Biochemist: What are we starting from?

Structural biologist: A nanobody against a Cthe-2314-like HEPN domain-containing protein from Microbacterium. All structures and binding effects here are model predictions, so experiments might show otherwise.

Biochemist: The target sequence is MSHSDHARQLGEVIIAWSNVTDRVERLFIDLADLNDPFVVGVFVEKIRDGQLDEVVHSLAAKLEDSPRDAIRDWIRRVRSARKQRNEYLHGVYLPQRHSDGQEHLYLLGRRVLDRNNATATPAMTKLLSSNLIQLHQELLDLQRRHDELVKEHFPWPVRRSHGEELDL

The starting nanobody is QVQLQESGGGSVQAGGSLRLSCVASGSVSSIKIMDWYRQAPGKQRELVAGIRNNGETGYGDFVKGRFTISRDNAKNTVYLQMDSLKPEDTAVYYCAASLGYIPRKDPDYWGHGTQVTVSS

Predicted starting complex, target first:
């Protein structure tokens, strides 16, 4: 049960994460004002996961204060969610049977250094369904928040950050 | 690839009504925004109305409540209901689609346009 539930919840997180990354990529395209699909493809291919967040953060500088700050706040939350997601993708999963007769799933992560005693201990985290549920809900809220900030700050017609209207 | 096909254009008297339709086909799940633009002879193309995939709408200032954009997601079709038409509304009306979430002047895909003519 715990393995099956964990796999299902991780699958939901992966799907929700794809929807968040689509929004990051589209913000990049919109803010960078790129119109050639091949050029867009080259930049997206060459920019590492997470670096596109930084590019969107920087490009927001073109905007007026309110939309700029809204996008930068949103990107900050995306970075935090990415760090949490990466913890689930980079460890070794270990089932451990406890004295209650239940199997609990643990994630063996990167070593934690104790520089005072010159030791290095693998981090071993008990995987809780609530942690993945919380991450999944944050990702859904990130999607909702993105759609709200776009509605609030980018109504039709679109304005450039310099105050100029776009022409056909 | 996305293909857009407009229909419903034609000639009407001032004060009349028309309903334009735009059917999207191809990679329709990637579309985030659908728009109507118009271009009168000698004029620049201008935004009439837009709709996001969540149903949120926007209108150009000249519309002043006379036009209504709507969407049927099951049919991948966007409608423009045009009421109280004026001779100044005479133009070629273009459907457009964007894969981004921010409305912009240069959508990713365009239809071929449909003529609307309003006689006095």
């Amino acid at each position: 049960m715990s393995h099956s539930d964990h796999a299902r919840q991780l699958g939901e997180v992966i799907i929700a994460w794809s929807n968040v990354t689509d929004r990051v990529e589209r913000l990049f395209i919109d803010l960078a004002d790129l119109n050639d699909p091949f050029v867009v493809g080259v930049f997206v291919e060459k920019i590492r996961d997470g670096q596109l967040d930084e590019v969107v953060h920087s490009l927001a500088a073109k905007l007026e204060d309110s939309p700029r700050d809204a996008i930068r706040d949103w990107i900050r939350r995306v970075r935090s969610a990415r760090k949490q997601r990466n913890e689930y993708l980079h460890g070794v999963y270990l089932p451990q049977r406890h004295s209650d007769g239940q199997e609990h799933l643990y994630l063996l992560g990167r070593r934690v250094l104790d520089r005072n005693n010159a030791t290095a201990t693998p981090a071993m985290t008990k995987l809780l369904s609530s942690n993945l549920i919380q991450l999944h809900q944050e990702l859904l809220d990130l999607q909702r928040r993105h759609d709200e900030l776009v509605k609030e700050h980018f109504p039709w017609p679109v304005r450039r950050s310099h105050g100029e209207e776009l022409d056909l | 690839q996305v293909q857009l096909q407009e229909s419903g254009g034609g000639s009407v008297q001032a004060g009349g009504s028309l309903r334009l339709s735009c059917v999207a086909s191809g990679s329709v799940s990637s579309i985030k925004i659908m728009d109507w633009y118009r271009q009168a002879p000698g004029k620049q193309r201008e935004l009439v109305a837009g709709i996001r995939n969540n149903g949120e709408t926007g209108y150009g200032d000249f519309v002043k409540g006379r036009f209504t954009i709507s969407r049927d997601n099951a049919k991948n079709t966007v409608y423009l209901q045009m009421d109280s038409l004026k001779p100044e509304d005479t133009a070629v009306y273009y459907c457009a689609a964007s894969l981004g979430y921010i409305p912009r002047k240069d959508p990713d895909y365009w239809g071929h346009g449909t003529q609307v003519t309003v006689s006095s």

How does it sit?

Structural biologist: Numbering sequentially rather than by an antibody scheme, the binder's Ile33, Asp35, Leu47, Arg52 and Pro103 surround the target's loop residue Trp156. In CDR3, Tyr101, Ile102 and Arg104 bond to the target's helical Asp30, while Lys32 in CDR1 pairs with target Asp22.

Biochemist: In which direction does I51R/L99N push binding?

Structural biologist: Downward, by prediction. Ile51 in CDR2 only grazes target Trp156, as Leu99 in CDR3 does target Arg26. The variant has no reliable placement, and neither substitution can be singled out.

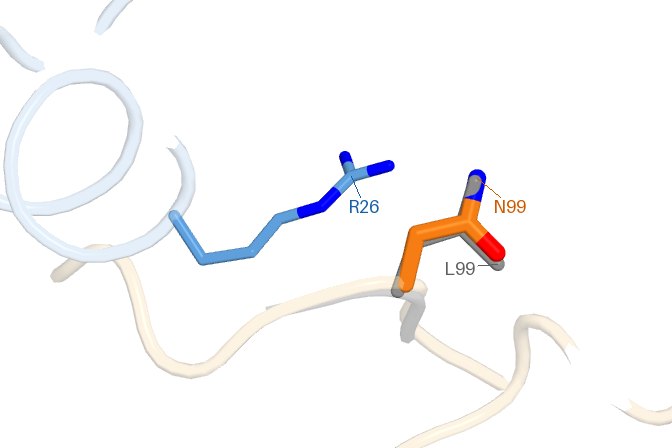
L99N near target Arg26, overlaid on the earlier pose, with the old side chain gray, the new one orange and target residues blue. The close-ups each come from a single predicted structure, whose polar contacts are dashed; the text goes by what most predictions agree on, which may be fewer bonds.

Biochemist: Before I order I51F, does it hurt binding?

Structural biologist: Yes, predicted binding suffers, and the pose is again uncertain. Ile51 contributes so little contact that I suspect it supports CDR2 in a way larger side chains cannot.

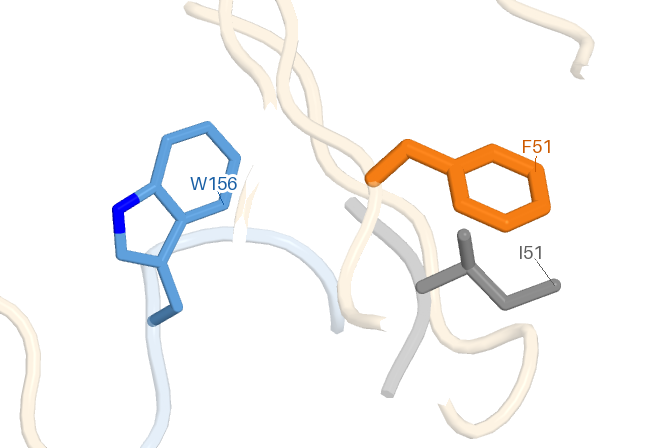
I51F beside target Trp156.

Biochemist: Could L99Q cost the binder some grip?

Structural biologist: No, the modelled grip tightens, making this the incumbent. The backbones of binder Gln99 and Ser30 now hydrogen-bond to target Arg26, and Lys32 leans against it, though Tyr101 loses its bond to target Asp22. Since the new bonds use backbone, the loops may simply be settling differently.

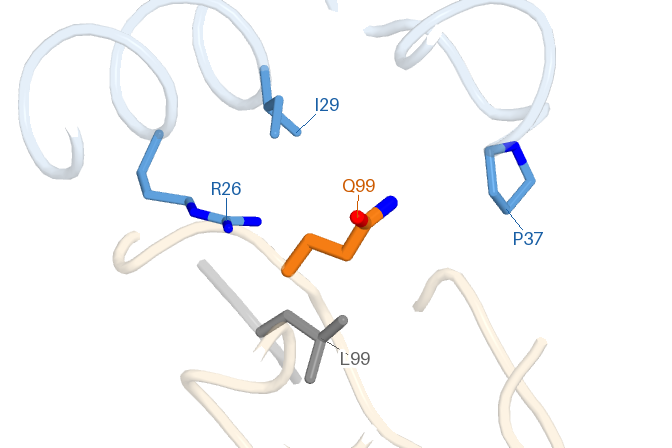
L99Q with target Arg26, Ile29 and Pro37.

Biochemist: Does R52Y/G100S make the binder less effective?

Structural biologist: Yes, far less in the prediction, with no dependable pose. Arg52 in CDR2 lies against target Val150 and Trp156 and bonds to Phe154's backbone, a job tyrosine may not manage. But Gly100, skimming target Arg26 and Asp30, changes too.

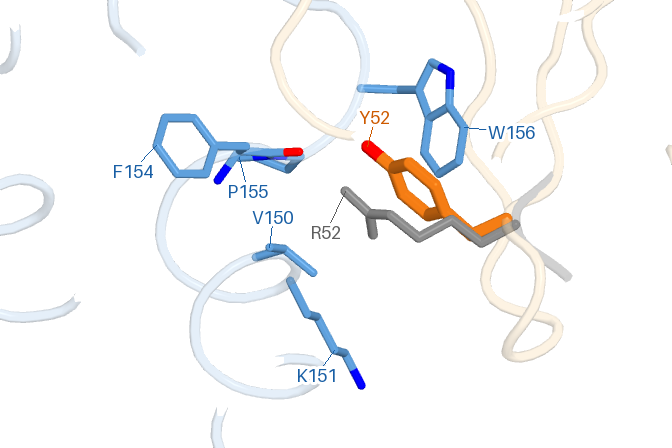
R52Y overlaid on the earlier pose, near target Val150, Phe154 and Trp156.

Biochemist: Which way does G50M/E56W move binding?

Structural biologist: Sharply downward in the model. In CDR2, Gly50 brushes target Trp156 and Glu56 rests against target Lys151. Added bulk or lost charge pairing could be responsible, but there is no trustworthy complex to inspect.

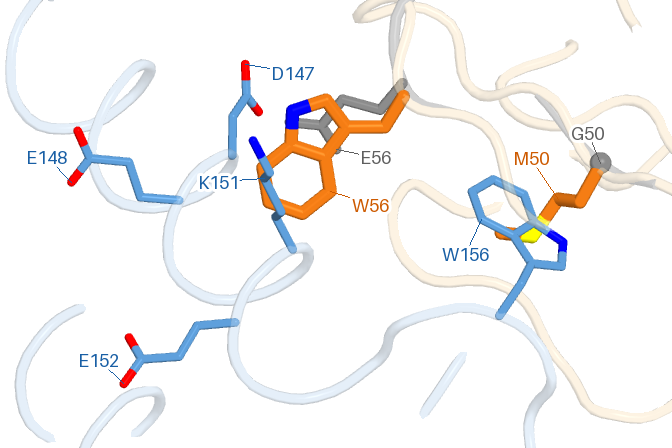
G50M/E56W overlaid on the earlier pose, near target Lys151 and Trp156.

Biochemist: Before G100W goes on the order sheet, does it hurt?

Structural biologist: Yes, predicted binding suffers badly, and no convincing pose emerges. Glycine's small size and backbone freedom probably let CDR3 lie close to target Arg26 and Asp30.

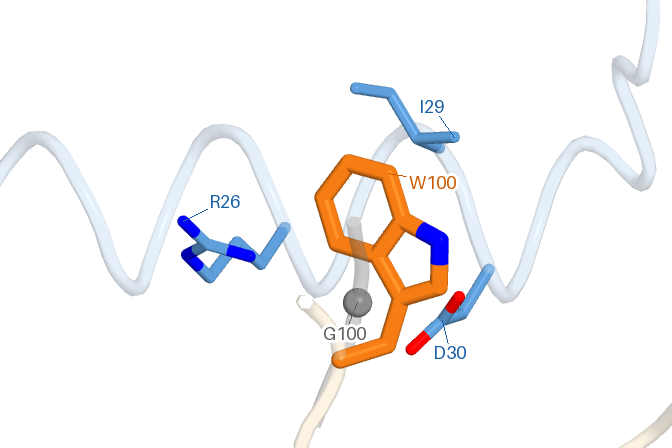
G100W with target Arg26, Ile29 and Asp30.

Biochemist: Could P103F loosen the grip?

Structural biologist: Yes, the computed grip loosens greatly, and the placement becomes unreliable. Pro103 nestles against target Phe154, Trp156 and Val158. Phenylalanine is hydrophobic too, so proline's compact shape or backbone restraint seems to be what counts.

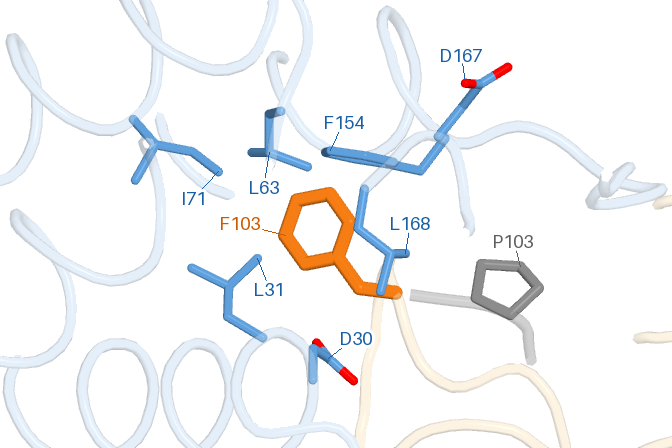
P103F overlaid on the earlier pose, near target Asp30, Leu31 and Phe154.

Biochemist: Does N54Y/D106N/D108N render the binder less effective?

Structural biologist: No, more effective by prediction, and it becomes the incumbent. Tyr54 in CDR2 lies against target Asp147, which asparagine hardly reached. In CDR3, position 108 goes from grazing target Leu34 to bonding with target Asn35's backbone, and Arg104 also bonds to Asn35, while position 106 stays marginal. Shedding negative charge near this acidic stretch may help, but the credit is shared.

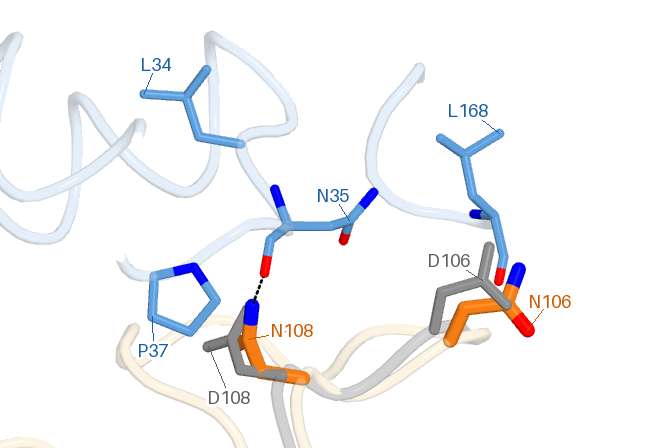
D106N/D108N with target Leu34, Asn35 and Pro37.

Biochemist: In which direction does R52K/Y54N/P103F push binding?

Structural biologist: Far downward, the model says, leaving no credible pose. Lysine might not reproduce Arg52's bonds to the target backbone at Val150 and Phe154, and Tyr54 is gone, but P103F was already damaging alone.

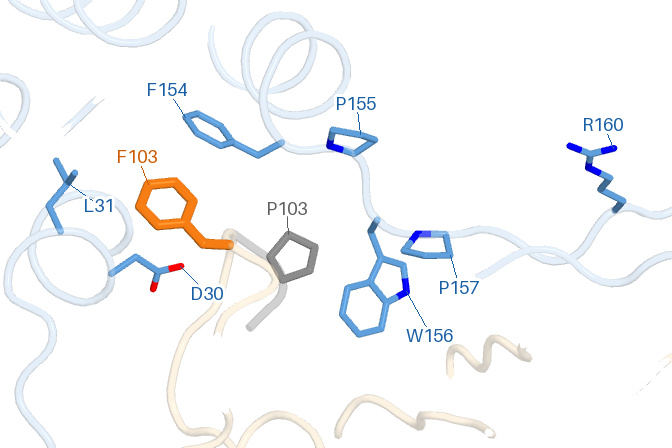
P103F with target Phe154, Trp156 and Pro157.

Biochemist: Before I order Q99G/P103V, will binding suffer?

Structural biologist: Yes, heavily in the prediction, and the pose is unresolved. Valine may not replace proline against target Phe154 and Trp156, or Gly99 may slacken the backbone that bonds to target Arg26.

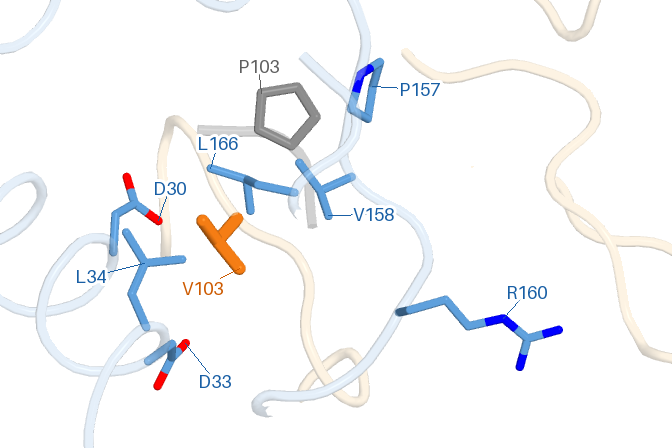
P103V with target Asp30, Pro157 and Val158.

Biochemist: Could Y101S/P103Y/N108Y cost some grip?

Structural biologist: Yes, the expected grip loosens drastically, with no secure placement. The variant removes Tyr101's ring from target Arg26 and His146, along with Pro103 and the Asn108 that bonds to target Asn35. Any of these could matter.

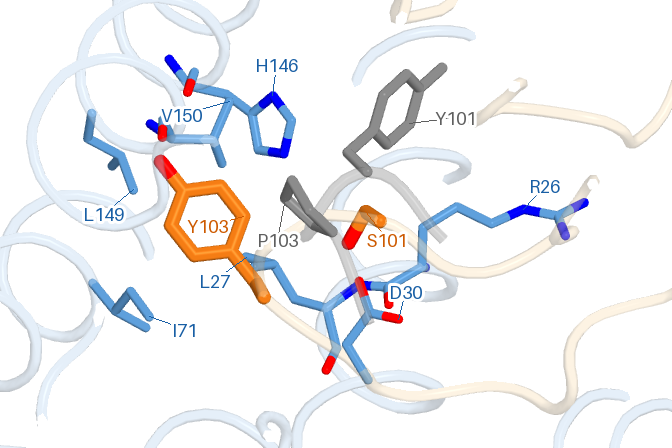
Y101S/P103Y overlaid on the earlier pose, near target Arg26, Asp30 and His146.

Biochemist: Does G50L/K105Y/N106Y make it less effective?

Structural biologist: Yes, predictions say so, although each once marginal position gains contact. Leu50 meets target Trp156, Tyr105 meets target Pro157 and Arg159, and Tyr106 reaches target Asn35, Glu164 and Leu166. However, binder Asp35 loses its bond to Trp156 and Arg52 loses hold of Val150, so the added bulk perhaps displaces better interactions.

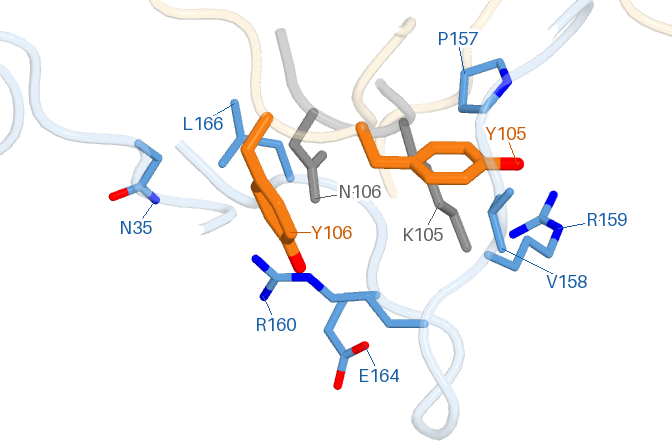
K105Y/N106Y with target Asn35, Pro157, Arg159 and Glu164.

Biochemist: Where does Q99G/P103V/K105P push binding?

Structural biologist: Steeply downward in the model, again without a believable pose. Lys105 only skims target Leu166 and Asp167, and proline there does not rescue the Q99G/P103V pair.

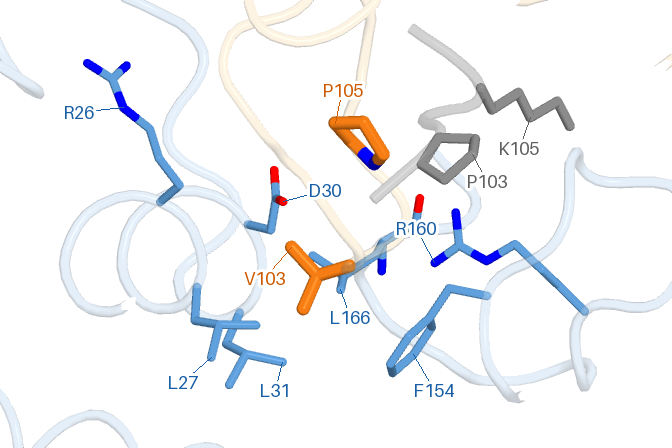
P103V/K105P overlaid on the earlier pose, near target Asp30, Phe154 and Leu166.

Biochemist: Before I put Y54H/N108E on order, does it hurt?

Structural biologist: No, it is predicted to be essentially neutral, so the incumbent stays. His54 only brushes target Asp147 and Arg23, and Glu108 touches target Asn35 without the former hydrogen bond. The binder's Lys32 loses its salt bridge and Arg104 its bond to Asn35, but Arg104 settles against target Asp30 and Leu168, possibly compensating.

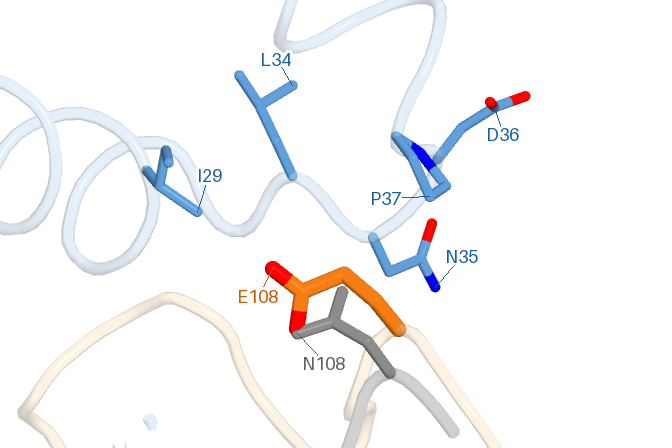
N108E with target Leu34, Asn35 and Asp36.

Biochemist: Could D35I/Q99L weaken the grip?

Structural biologist: No, the predicted grip tightens, giving a new incumbent. The restored Leu99 keeps the backbone bond to target Arg26, so that bond does not require glutamine, and it adds hydrophobic contact with target Val40. Ile35 in CDR1 gives up aspartate's bond to target Trp156, but Glu56 forms one instead. Arg104 gains contact with target Asp30, while Arg52 loses its bond to target Val150. Leucine fared worse than glutamine earlier, so its effect may depend on the other substitutions, or Ile35 may supply the gain.

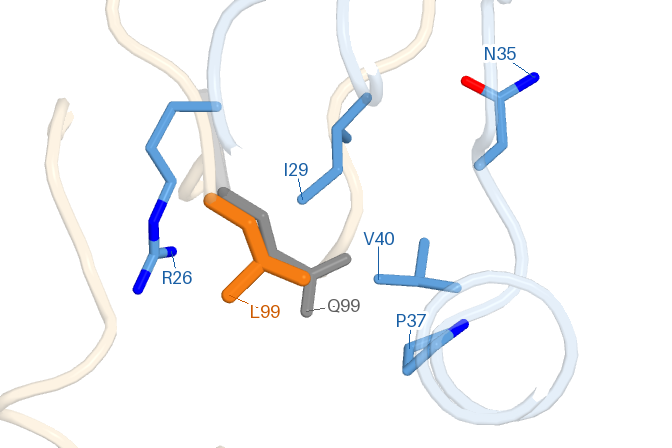
Q99L with target Arg26, Pro37 and Val40.

Biochemist: Which design comes out best?

Structural biologist: That last variant, which carries D35I/N54Y/D106N/D108N relative to the start. Its predicted binding is far better than the starting design's, with moderate confidence in the interface.

Its sequence is QVQLQESGGGSVQAGGSLRLSCVASGSVSSIKIMIWYRQAPGKQRELVAGIRNYGETGYGDFVKGRFTISRDNAKNTVYLQMDSLKPEDTAVYYCAASLGYIPRKNPNYWGHGTQVTVSS

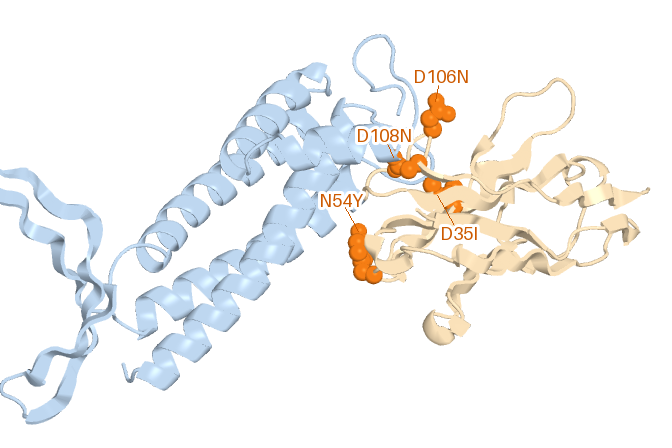
The final complex, with the target pale blue, the binder pale orange and side chains differing from the start as orange spheres.

Biochemist: So what does this target want?

Structural biologist: The predictions favor a CDR3 whose backbone bonds to target Arg26 and Asp30, with tiny Gly100, aromatic Tyr101, hydrophobic Ile102, rigid Pro103, and a positive Arg104 pairing with target Asp30 and Asp33. Around target Trp156, they favor the binder's hydrophobic Ile33 and Leu47, with Arg52 and Glu56 supplying hydrogen bonds nearby, while Lys32 pairs with target Asp22. Many of these residues never change alone, so their case rests mainly on contacts.

The edges look more tolerant: binder position 99 accepts glutamine or leucine, and tyrosine at 54 and asparagine at 108 fit well without appearing essential. Avoid replacing Pro103 or enlarging Gly100 or Ile51, and be wary of bulk at Gly50. A residue with little contact is not necessarily free to change, and extra contact need not improve predicted binding.